Student: The target is an Rrf2 family transcriptional regulator from Hyphomicrobiales, possibly just one domain of it.

Its sequence is: MRLTIHSDLAFRTLILLAAAGEEGVDIPKIAKTYDVSENHLRKVAQRLAQFGWVTSTRGRGGGLRLGVEPDKIFIGEVLRRMETDFALVDCLGHAPERCLITGNCGLQNIFGEALRAWFKVLDQYTLADALSRSRGLEKALQLG

The starting antibody Fv is: VH: DVQLQESGPSLVKPSQTLSLTCSVTGDSIKNGEWSWIRKFPGNRLEYMGFVDPKGETNYNPSLKSRISITRDTSKNQYYLDLNSVTTEDTATYYCANLSRSYWGQGTLVTVSA VL: DIVLTQSPATLSVTPGNSVSLSCRASQSVRSYLHWYQQKSHESPRLLIKYAHVLASGIPSRFSGSGSGTDFTLSINSVETEDFGMYFCQQRFRNSYTFGGGTKLEIK

Predicted complex (target, then binder):
């Protein structure tokens, strides 16, 4: 089970910006650091900006900084907004009509319970908790 | 280029309301938490409260009965009202965005008969 | 209602030596602890955020450590510009408090 590349890049971007501080980081540098296209990063950044988690900085090449404190960015909420589908089986997805027993499937109930438990854990943590567990990140990412 | 500037009276009489304005330039007060902090004689800092992007407030419990923080996003200003002041409220008052390390220069308010 | 206790209250040091300042919380704040410096006649300046993250523009001789209830600010090879007051602050679950401060002064 794996996050989409879209959500993974969102989390990576947020943790990098949390480590970088108020000056932020230029989009080309973020894209180079994570070896991703600038176009993909701009789409992720636009999505993150819609929720107030990032904002633009002035300057050449377009930069990003956090729009709110890391301790106001909840891990579960970022995941909910960046992921479009949490279905582990067709019955839980956007197209439940593909399951002939929708509404009567015991597996749907079991996986729904697991998903709720997963978010219950994630909702206890913020980006600040992730940052505090990422000692040496500034050096590893060459932020200064 | 972000500047915060406190303005208001430097002298307030006991039992009156202390009212201060923070004028912000270079950033919008619609985003982030915008705080009031005071420093007493003797260099003790006290968090007073903030207003958040939703316009909701968080107050120091010791001040909750006397404090009001409001904002006017069209003027990019936010305000402190502290009711029923005593000489113990004499302090330097700062407006601040703690997360961005934006601070005003501070304004000394003396409460004296 | 989290109380932060800073020690020592005053620390005298010769420039070039290293020092450590302590902040103890009355209950766990995880790593939601920040350090500020305030020099005479200046506004406070953020040094360390989230226990160990160096704020923008802060020299690498400053570092922070700790989690839960016990936190340390370290200054390696103190410079003359470092003298002043140091405050810890916690922001756990929107409850904000400052420590009483440590004055760093020339010996």
């Amino acid at each position: 089970m794996r996050l989409t590349i879209h959500s993974d890049l969102a989390f990576r971007t947020l943790i990098l910006l949390a480590a970088a501080g108020e000056e932020g980081v230029d989009i080309p540098k973020i894209a180079k650091t994570y070896d991703v296209s600038e176009n993909h990063l701009r789409k992720v950044a636009q999505r993150l900006a819609q929720f107030g988690w990032v904002t633009s900085t002035r300057g050449r090449g377009g930069g990003l900084r956090l729009g709110v404190e890391p301790d106001k960015i909840f891990i579960g909420e970022v995941l909910r907004r960046m992921e479009t589908d949490f279905a582990l089986v067709d019955c839980l997805g956007h197209a439940p009509e593909r399951c002939l027993i929708t509404g009567n499937c015991g597996l749907q109930n079991i996986f729904g319970e697991a998903l709720r438990a997963w978010f219950k854990v994630l909702d206890q943590y913020t980006l600040a908790d992730a940052l505090s567990r990422s000692r040496g990140l500034e050096k590893a990412l060459q932020l200064g | 280029d972000v500047q915060l500037q406190e303005s208001g009276p430097s002298l307030v009489k006991p039992s009156q309301t202390l009212s201060l304005t923070c004028s912000v330039t270079g950033d919008s007060i619609k985003n982030g938490e915008w705080s009031w902090i005071r420093k007493f004689p003797g260099n003790r800092l006290e968090y007073m409260g903030f207003v958040d992007p939703k316009g909701e407030t968080n107050y120091n419990p010791s001040l909750k009965s006397r404090i009001s923080i409001t904002r006017d996003t069209s003027k990019n200003q936010y305000y402190l009202d502290l009711n029923s002041v005593t000489t113990e409220d004499t302090a330097t008052y700062y407006c601040a965005n703690l997360s961005r390390s934006y601070w005003g220069q501070g304004t000394l308010v003396t409460v004296s008969a | 209602d989290i109380v932060l206790t800073q020690s020592p209250a005053t620390l005298s040091v010769t420039p070039g030596n290293s020092v450590s300042l302590s902040c103890r919380a009355s209950q766990s704040v995880r790593s939601y602890l920040h350090w500020y410096q305030q020099k005479s006649h200046e506004s406070p300046r953020l040094l360390i955020k989230y226990a160990h993250v160096l704020a923008s523009g802060i020299p690498s001789r400053f570092s922070g450590s700790g989690s839960g209830t016990d936190f340390t600010l370290s200054i390696n090879s103190v410079e003359t510009e470092d003298f002043g007051m140091y405050f810890c602050q916690q922001r756990f679950r929107n409850s904000y408090t400052f420590g009483g401060g440590t004055k760093l002064e020339i010996k």

Where does it sit?

Tutor: Mainly on the target's Glu69–Lys72 loop and the stretch from Gln124 to Ser132. H: and L: mark the binder's heavy and light chains, numbered sequentially along each; unprefixed residues are the target's. Every structure and binding effect here is computed, not measured.

Student: Take L:S56K, where the CDR-L2 serine grazes Glu22 and Glu23. I claim this design and the starting one bind about equally. True or false?

Tutor: True, as predicted. The lysine forms a salt bridge with Glu23, but L:Tyr50 loses its packing on Leu131, perhaps offsetting it. The starting design remains the incumbent, our best so far.

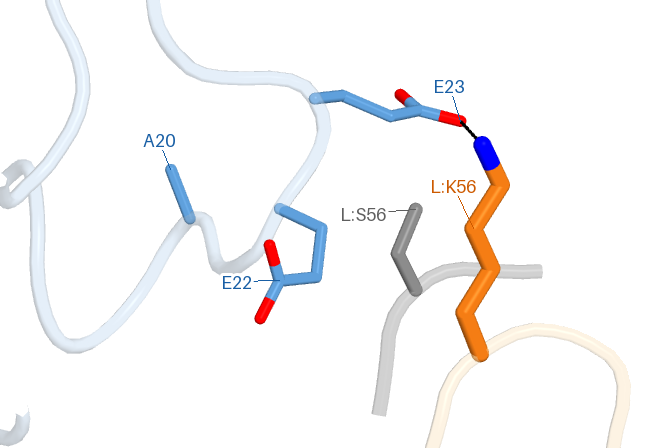
L:S56K beside Glu22 and Glu23, with the old side chain gray, the new one orange and target residues blue. Only one of the repeated predictions is pictured each time, with dashes for its possible hydrogen bonds; the description keeps to bonds found in a majority of the models.

Student: Next come H:G32N and L:Y50T. H:Gly32 has no steady contact; L:Tyr50 hydrogen-bonds to Glu69 and Asp71 and packs on Pro70, Asp71, Ala128 and Leu131. Would you expect them to destabilise the complex?

Tutor: Yes, severely, and the prediction finds no reliable pose. Threonine probably cannot fill the ring's place, though H:Asn32 may share the blame.

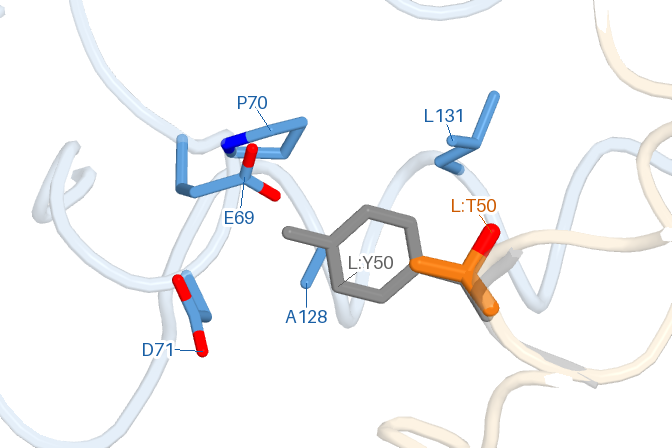
L:Y50T laid onto the earlier pose, near Glu69, Pro70, Asp71, Ala128 and Leu131.

Student: Do H:N31S and L:S31G improve recognition? H:Asn31 makes no lasting contact, and L:Ser31 only brushes Ser132.

Tutor: Yes, predicted recognition improves greatly, making this the incumbent. H:Ser31 grazes Gly67, and L:Gly31 still brushes Ser132. L:His52 gains hydrogen bonds to the Ser132 and Ser134 backbone, and L:Tyr96 gains one to Lys72, while L:Tyr50 loses one to Asp71. Smaller residues may let the loops settle closer, but neither substitution can be credited alone.

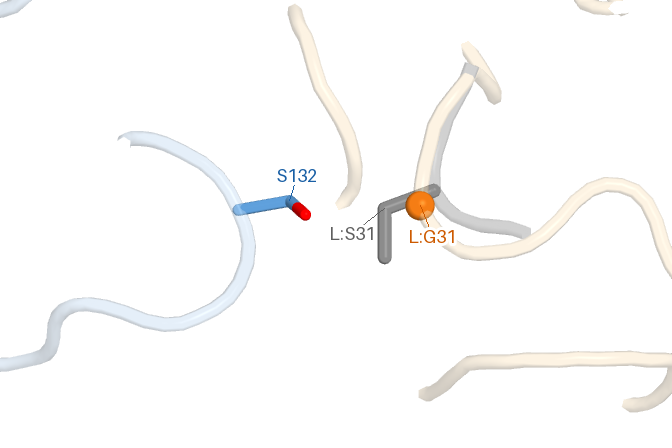
L:S31G next to Ser132.

Student: Now L:Y32R and L:Y50F. L:Tyr32 packs on Asp71, Ala128 and Asp129 and hydrogen-bonds to Thr126 and Asp129; L:Tyr50 rests on Pro70, Ala128 and Leu131. Is it true that this binds about as well as the incumbent?

Tutor: False; predicted binding is weaker. L:Phe50 keeps that packing. L:Arg32 forms salt bridges with Asp71 and Asp129 and still bonds to Thr126, but loses the ring's packing, which I suspect matters more than the added charge.

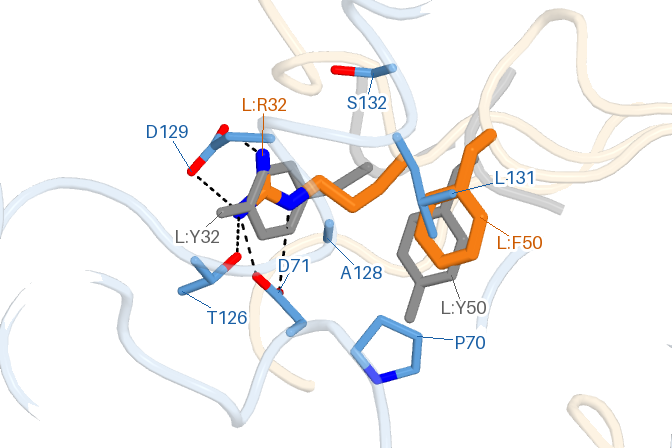
L:Y50F and L:Y32R among Pro70, Asp71, Thr126, Ala128, Asp129 and Leu131.

Student: Would L:G31L with L:H52V destabilise the complex? The glycine brushes Ser132; the histidine hydrogen-bonds to Arg135 and the backbone of Leu131, Ser132 and Ser134.

Tutor: Yes, it is likely much less stable, with no dependable pose. Valine's side chain cannot make those bonds, and leucine may crowd Ser132.

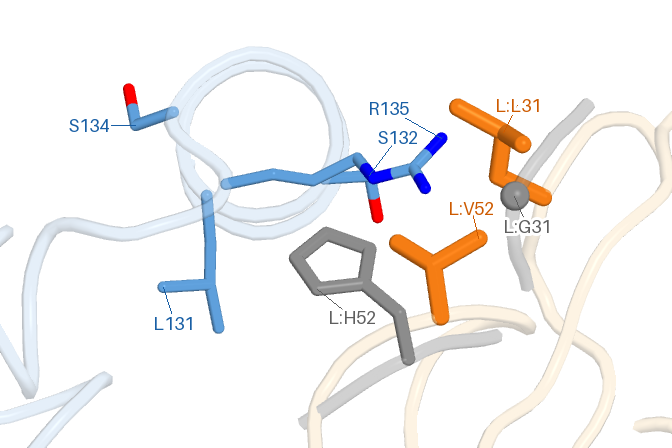
L:H52V and L:G31L with Leu131, Ser132, Ser134 and Arg135.

Student: Does L:Y50N alone improve recognition? It replaces the ring lying on Pro70, Ala128 and Leu131.

Tutor: No, predicted recognition worsens sharply. The binder takes a different pose, with L:Asn50 against Thr55 and bonded to Arg65 and Gly67. That nonpolar patch apparently needs a large ring to anchor the binder.

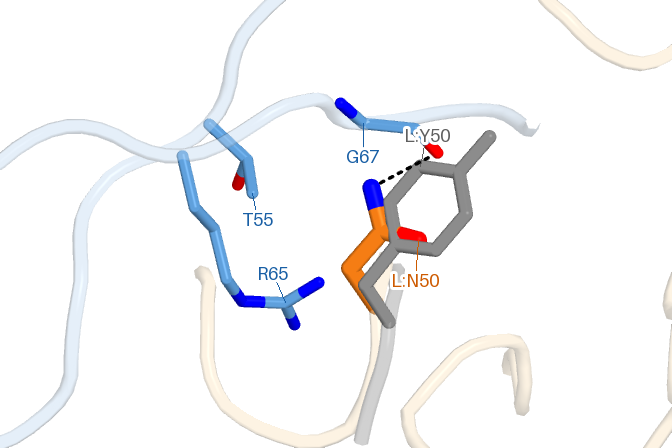
L:Y50N near Thr55, Arg65 and Gly67, with the earlier binder laid onto the new pose.

Student: Consider H:E33Q and L:R30L. H:Glu33 lies near Glu69 and pairs with Lys72; L:Arg30 pairs with Asp129, bonds to the Gln124 backbone and packs on Tyr125. I claim binding stays about equal.

Tutor: False; it is predicted to be far worse, and no convincing pose emerges. Both salt bridges are removed together, a plausible cause, though their shares are unknown.

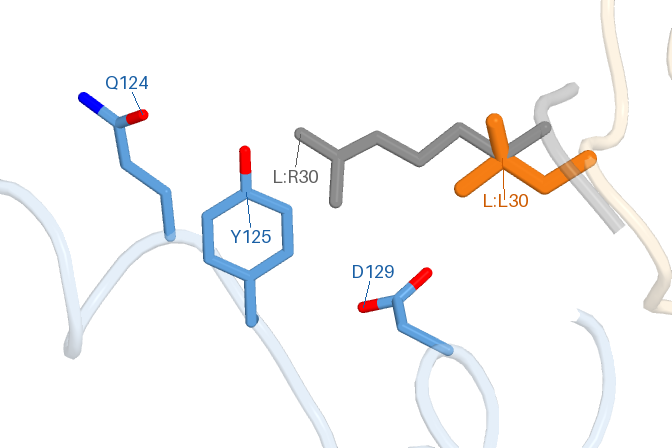
L:R30L beside Gln124, Tyr125 and Asp129.

Student: Would you expect L:G31H with L:S56K to destabilise the complex? The old residues lightly touch Ser132 and the Glu22–Glu23 pair, respectively.

Tutor: Yes, greatly, in the prediction. L:Lys56 again pairs with Glu23. L:His31 packs on Ser132, while L:His52 loses its own packing there and its bond to Leu131, and L:Tyr50 leaves Leu131. Since L:S56K was neutral earlier, crowding by the histidine is the likelier cause.

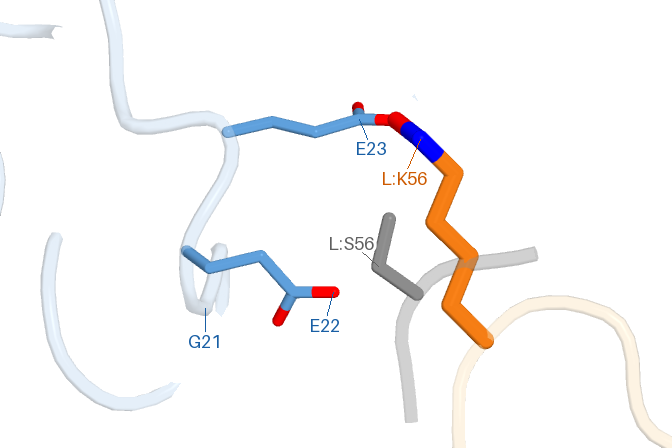
L:S56K with Gly21, Glu22 and Glu23.

Student: Does H:P53R improve recognition? This CDR-H2 proline has no steady target contact.

Tutor: Yes, predicted recognition improves, and this becomes the incumbent. The arginine bonds to the Phe51 backbone and packs on Val68. H:Val2 also gains packing on Arg58, H:Gly32 a backbone bond with Gly67, and H:Tyr102 a bond to Arg65. The long side chain seems to draw the heavy chain in.

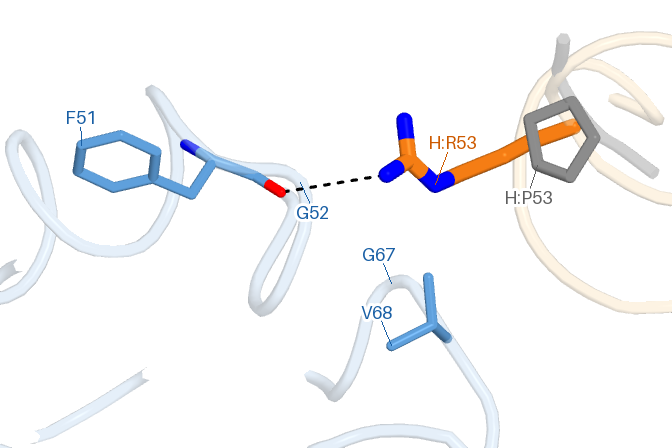
H:P53R near Phe51, Gly52, Gly67 and Val68.

Student: Next are H:S99K and L:H52Q. H:Ser99 hydrogen-bonds to Glu69, and L:His52 holds Leu131, Ser132, Ser134 and Arg135. True or false: binding is about the same?

Tutor: False; it is computed to be weaker. H:Lys99 pairs with Asp71 but sits near the like-charged Lys72. L:Gln52 keeps the backbone bonds to Leu131 and Ser134 but loses the one to Ser132 and all contact with Arg135. Either could hurt, and heavy-chain contacts with Arg58, Arg65 and Gly67 also go.

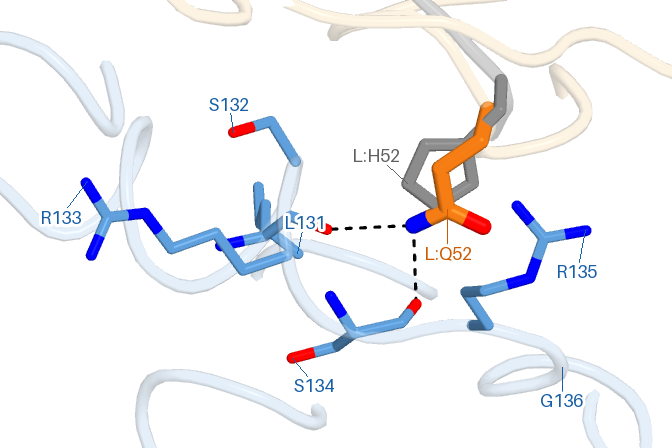
L:H52Q along the stretch from Leu131 to Gly136.

Student: Would H:R100P with L:R93K destabilise the complex? H:Arg100 packs on Glu22, near the like-charged Arg65; L:Arg93 skims Asp71 and Lys72.

Tutor: Yes, it likely would. The proline still packs on Glu22, but L:Lys93 has no steady contact, and the same heavy-chain contacts with Arg58, Arg65 and Gly67 disappear. Proline may reshape CDR-H3, though its effect isn't isolated.

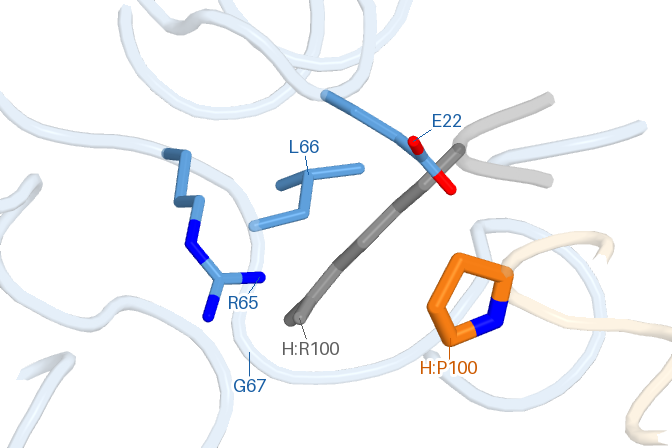
H:R100P with Glu22, Arg65, Leu66 and Gly67.

Student: Do H:S99R and H:R100H improve recognition? They replace the serine bonded to Glu69 and the arginine against Glu22.

Tutor: No, modelled recognition worsens. H:His100 bonds to Glu22 and H:Arg99 pairs with Asp71, but contacts with Arg58 and Gly67 are lost. A positive charge again sits near Lys72, which may contribute.

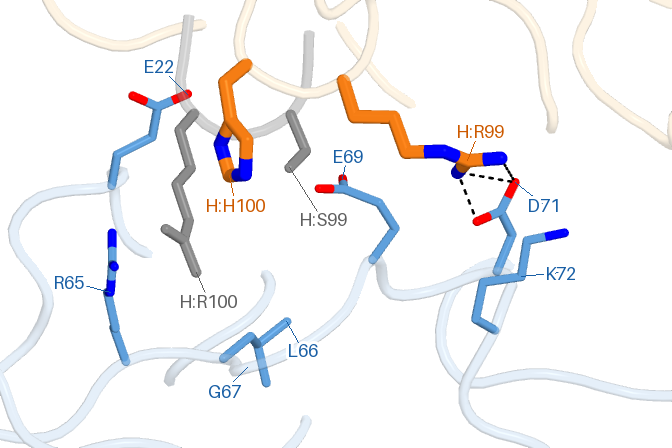
H:R100H and H:S99R among Glu22, Arg65, Glu69, Asp71 and Lys72.

Student: L:Y96G removes the CDR-L3 tyrosine that hydrogen-bonds to Lys72. I claim this design and the incumbent bind about equally.

Tutor: False; predicted binding falls. Glycine makes no steady contact, and the bond between H:Gly32 and Gly67 goes too. The tyrosine probably both holds Lys72 and supports neighbouring loops.

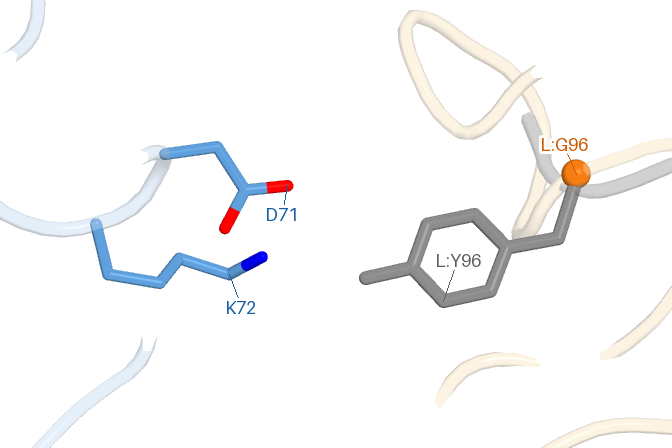
L:Y96G near Asp71 and Lys72.

Student: Would H:R100Q alone destabilise the complex? It replaces the arginine lying on Glu22, close to Arg65.

Tutor: Yes, destabilisation is predicted. Glutamine only grazes Glu69, and contacts with Arg58 and Gly67 vanish, as does the salt bridge from H:Asp27 to Arg65. Arginine's reach toward the acidic Glu22 seems to outweigh any repulsion.

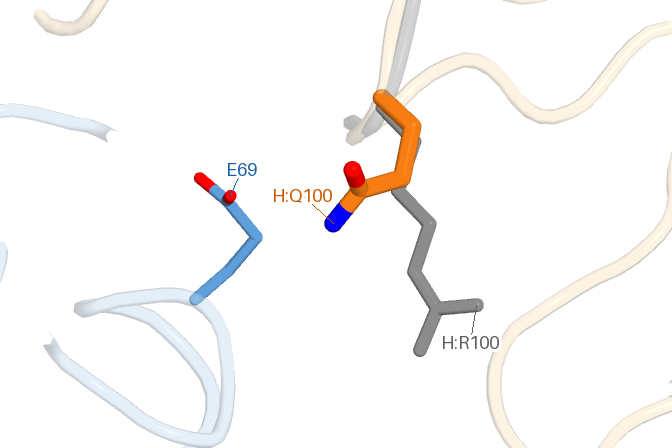
H:R100Q near Glu69, with the earlier binder laid onto the new pose.

Student: Do H:S99E and L:L54R improve recognition? The serine bonds to Glu69, and the CDR-L2 leucine just reaches Glu138.

Tutor: Yes, predicted recognition improves, giving a new incumbent. L:Arg54 forms a salt bridge with Glu138, H:Glu99 packs on Glu69 and Pro70, and H:Glu33 gains a backbone bond to Glu69, though H:Tyr102 loses its bond to Arg65. The new charge pair is an appealing explanation, but an acid beside Glu69 is harder to explain, and neither substitution appears alone.

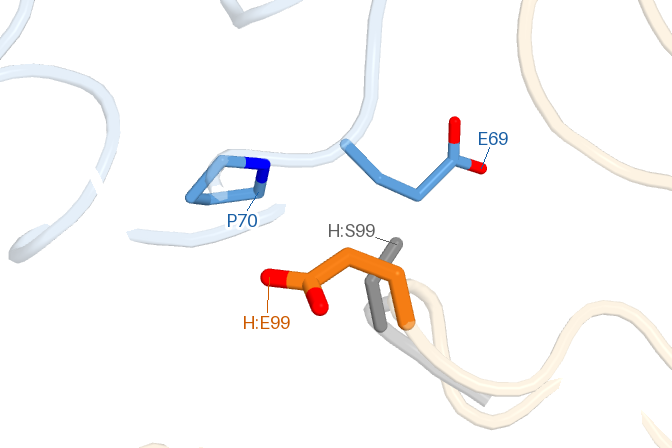
H:S99E against Glu69 and Pro70.

Student: Take H:K54R and L:V53Y. The lysine has no steady contact, and the valine brushes Ala19. About equal binding, true or false?

Tutor: False; it is predicted to be worse. H:Arg54 stays out of contact. L:Tyr53 bonds to the Leu131 and Ser134 backbone and packs on Leu131 and Glu138, but H:Val2 and H:Asp27 lose Arg58, and H:Asp27 loses Arg65. The bulky ring may tilt the Fv.

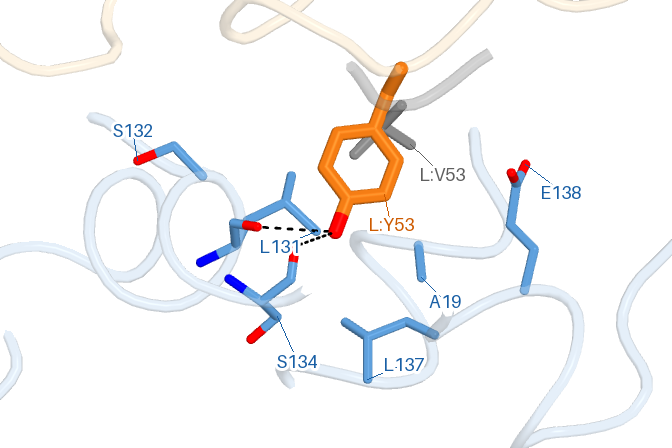
L:V53Y among Ala19, Leu131, Ser134 and Glu138.

Student: Would H:N58L with L:V53Y destabilise the complex? H:Asn58 makes no lasting contact, and L:Val53 again starts beside Ala19.

Tutor: Yes, that is the prediction. H:Leu58 has no steady contact either. The tyrosine repeats its contacts and adds Leu137, yet the heavy chain again loses Arg58. Two setbacks with different partners point toward the tyrosine, without proving it.

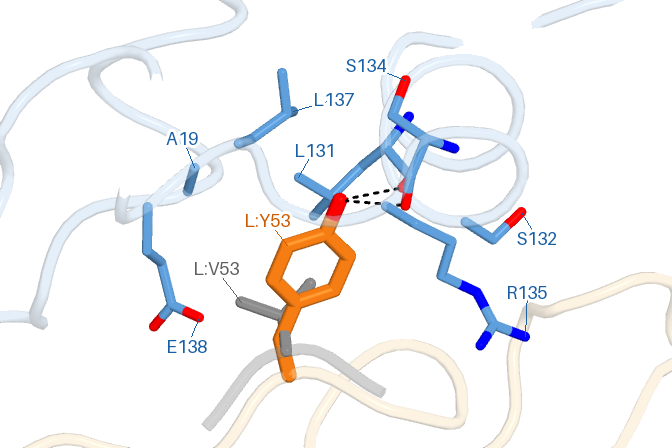
L:V53Y with Ala19, Leu131, Ser134, Leu137 and Glu138.

Student: Which design is best overall?

Tutor: The one carrying H:N31S, H:P53R, H:S99E, L:S31G and L:L54R. It is predicted to bind far better than the start, with a confidently modelled interface.

Its sequence is: VH: DVQLQESGPSLVKPSQTLSLTCSVTGDSIKSGEWSWIRKFPGNRLEYMGFVDRKGETNYNPSLKSRISITRDTSKNQYYLDLNSVTTEDTATYYCANLERSYWGQGTLVTVSA VL: DIVLTQSPATLSVTPGNSVSLSCRASQSVRGYLHWYQQKSHESPRLLIKYAHVRASGIPSRFSGSGSGTDFTLSINSVETEDFGMYFCQQRFRNSYTFGGGTKLEIK

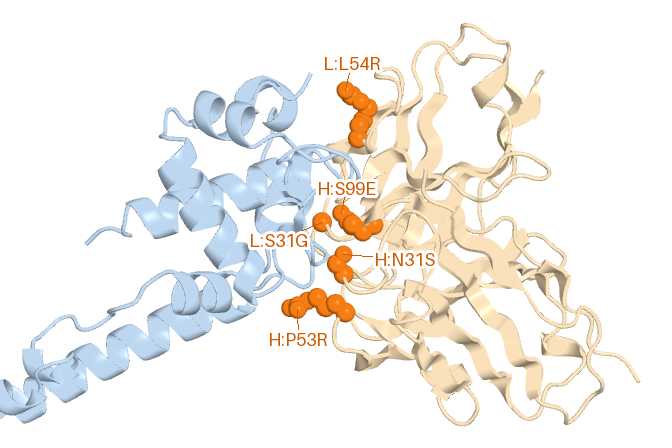
The whole final complex, with the target pale blue, the binder pale orange and side chains that differ from the start as orange spheres.

Student: So what does this target want from a binder?

Tutor: The predictions favor an aromatic core: L:Tyr50 on Pro70, Ala128 and Leu131, and L:Tyr32 on Asp71 and Asp129. Around it they favor tiny L:Gly31, L:His52 bonding to the target backbone near Ser132, and L:Tyr96 holding Lys72. The long arginines H:Arg53 and H:Arg100 have support from single substitutions. H:Glu33 with Lys72, L:Arg30 with Asp129, L:Arg54 with Glu138, H:Ser31 and H:Glu99 also belong to the favored design, though their evidence comes from paired changes.

The predictions discourage small polar replacements for L:Tyr50 and, more tentatively, bulk at L:31 or L:53 and positive charge at H:99. Above all, they disfavor gaining a local contact at the cost of the heavy chain's hold on Arg58 and Gly67.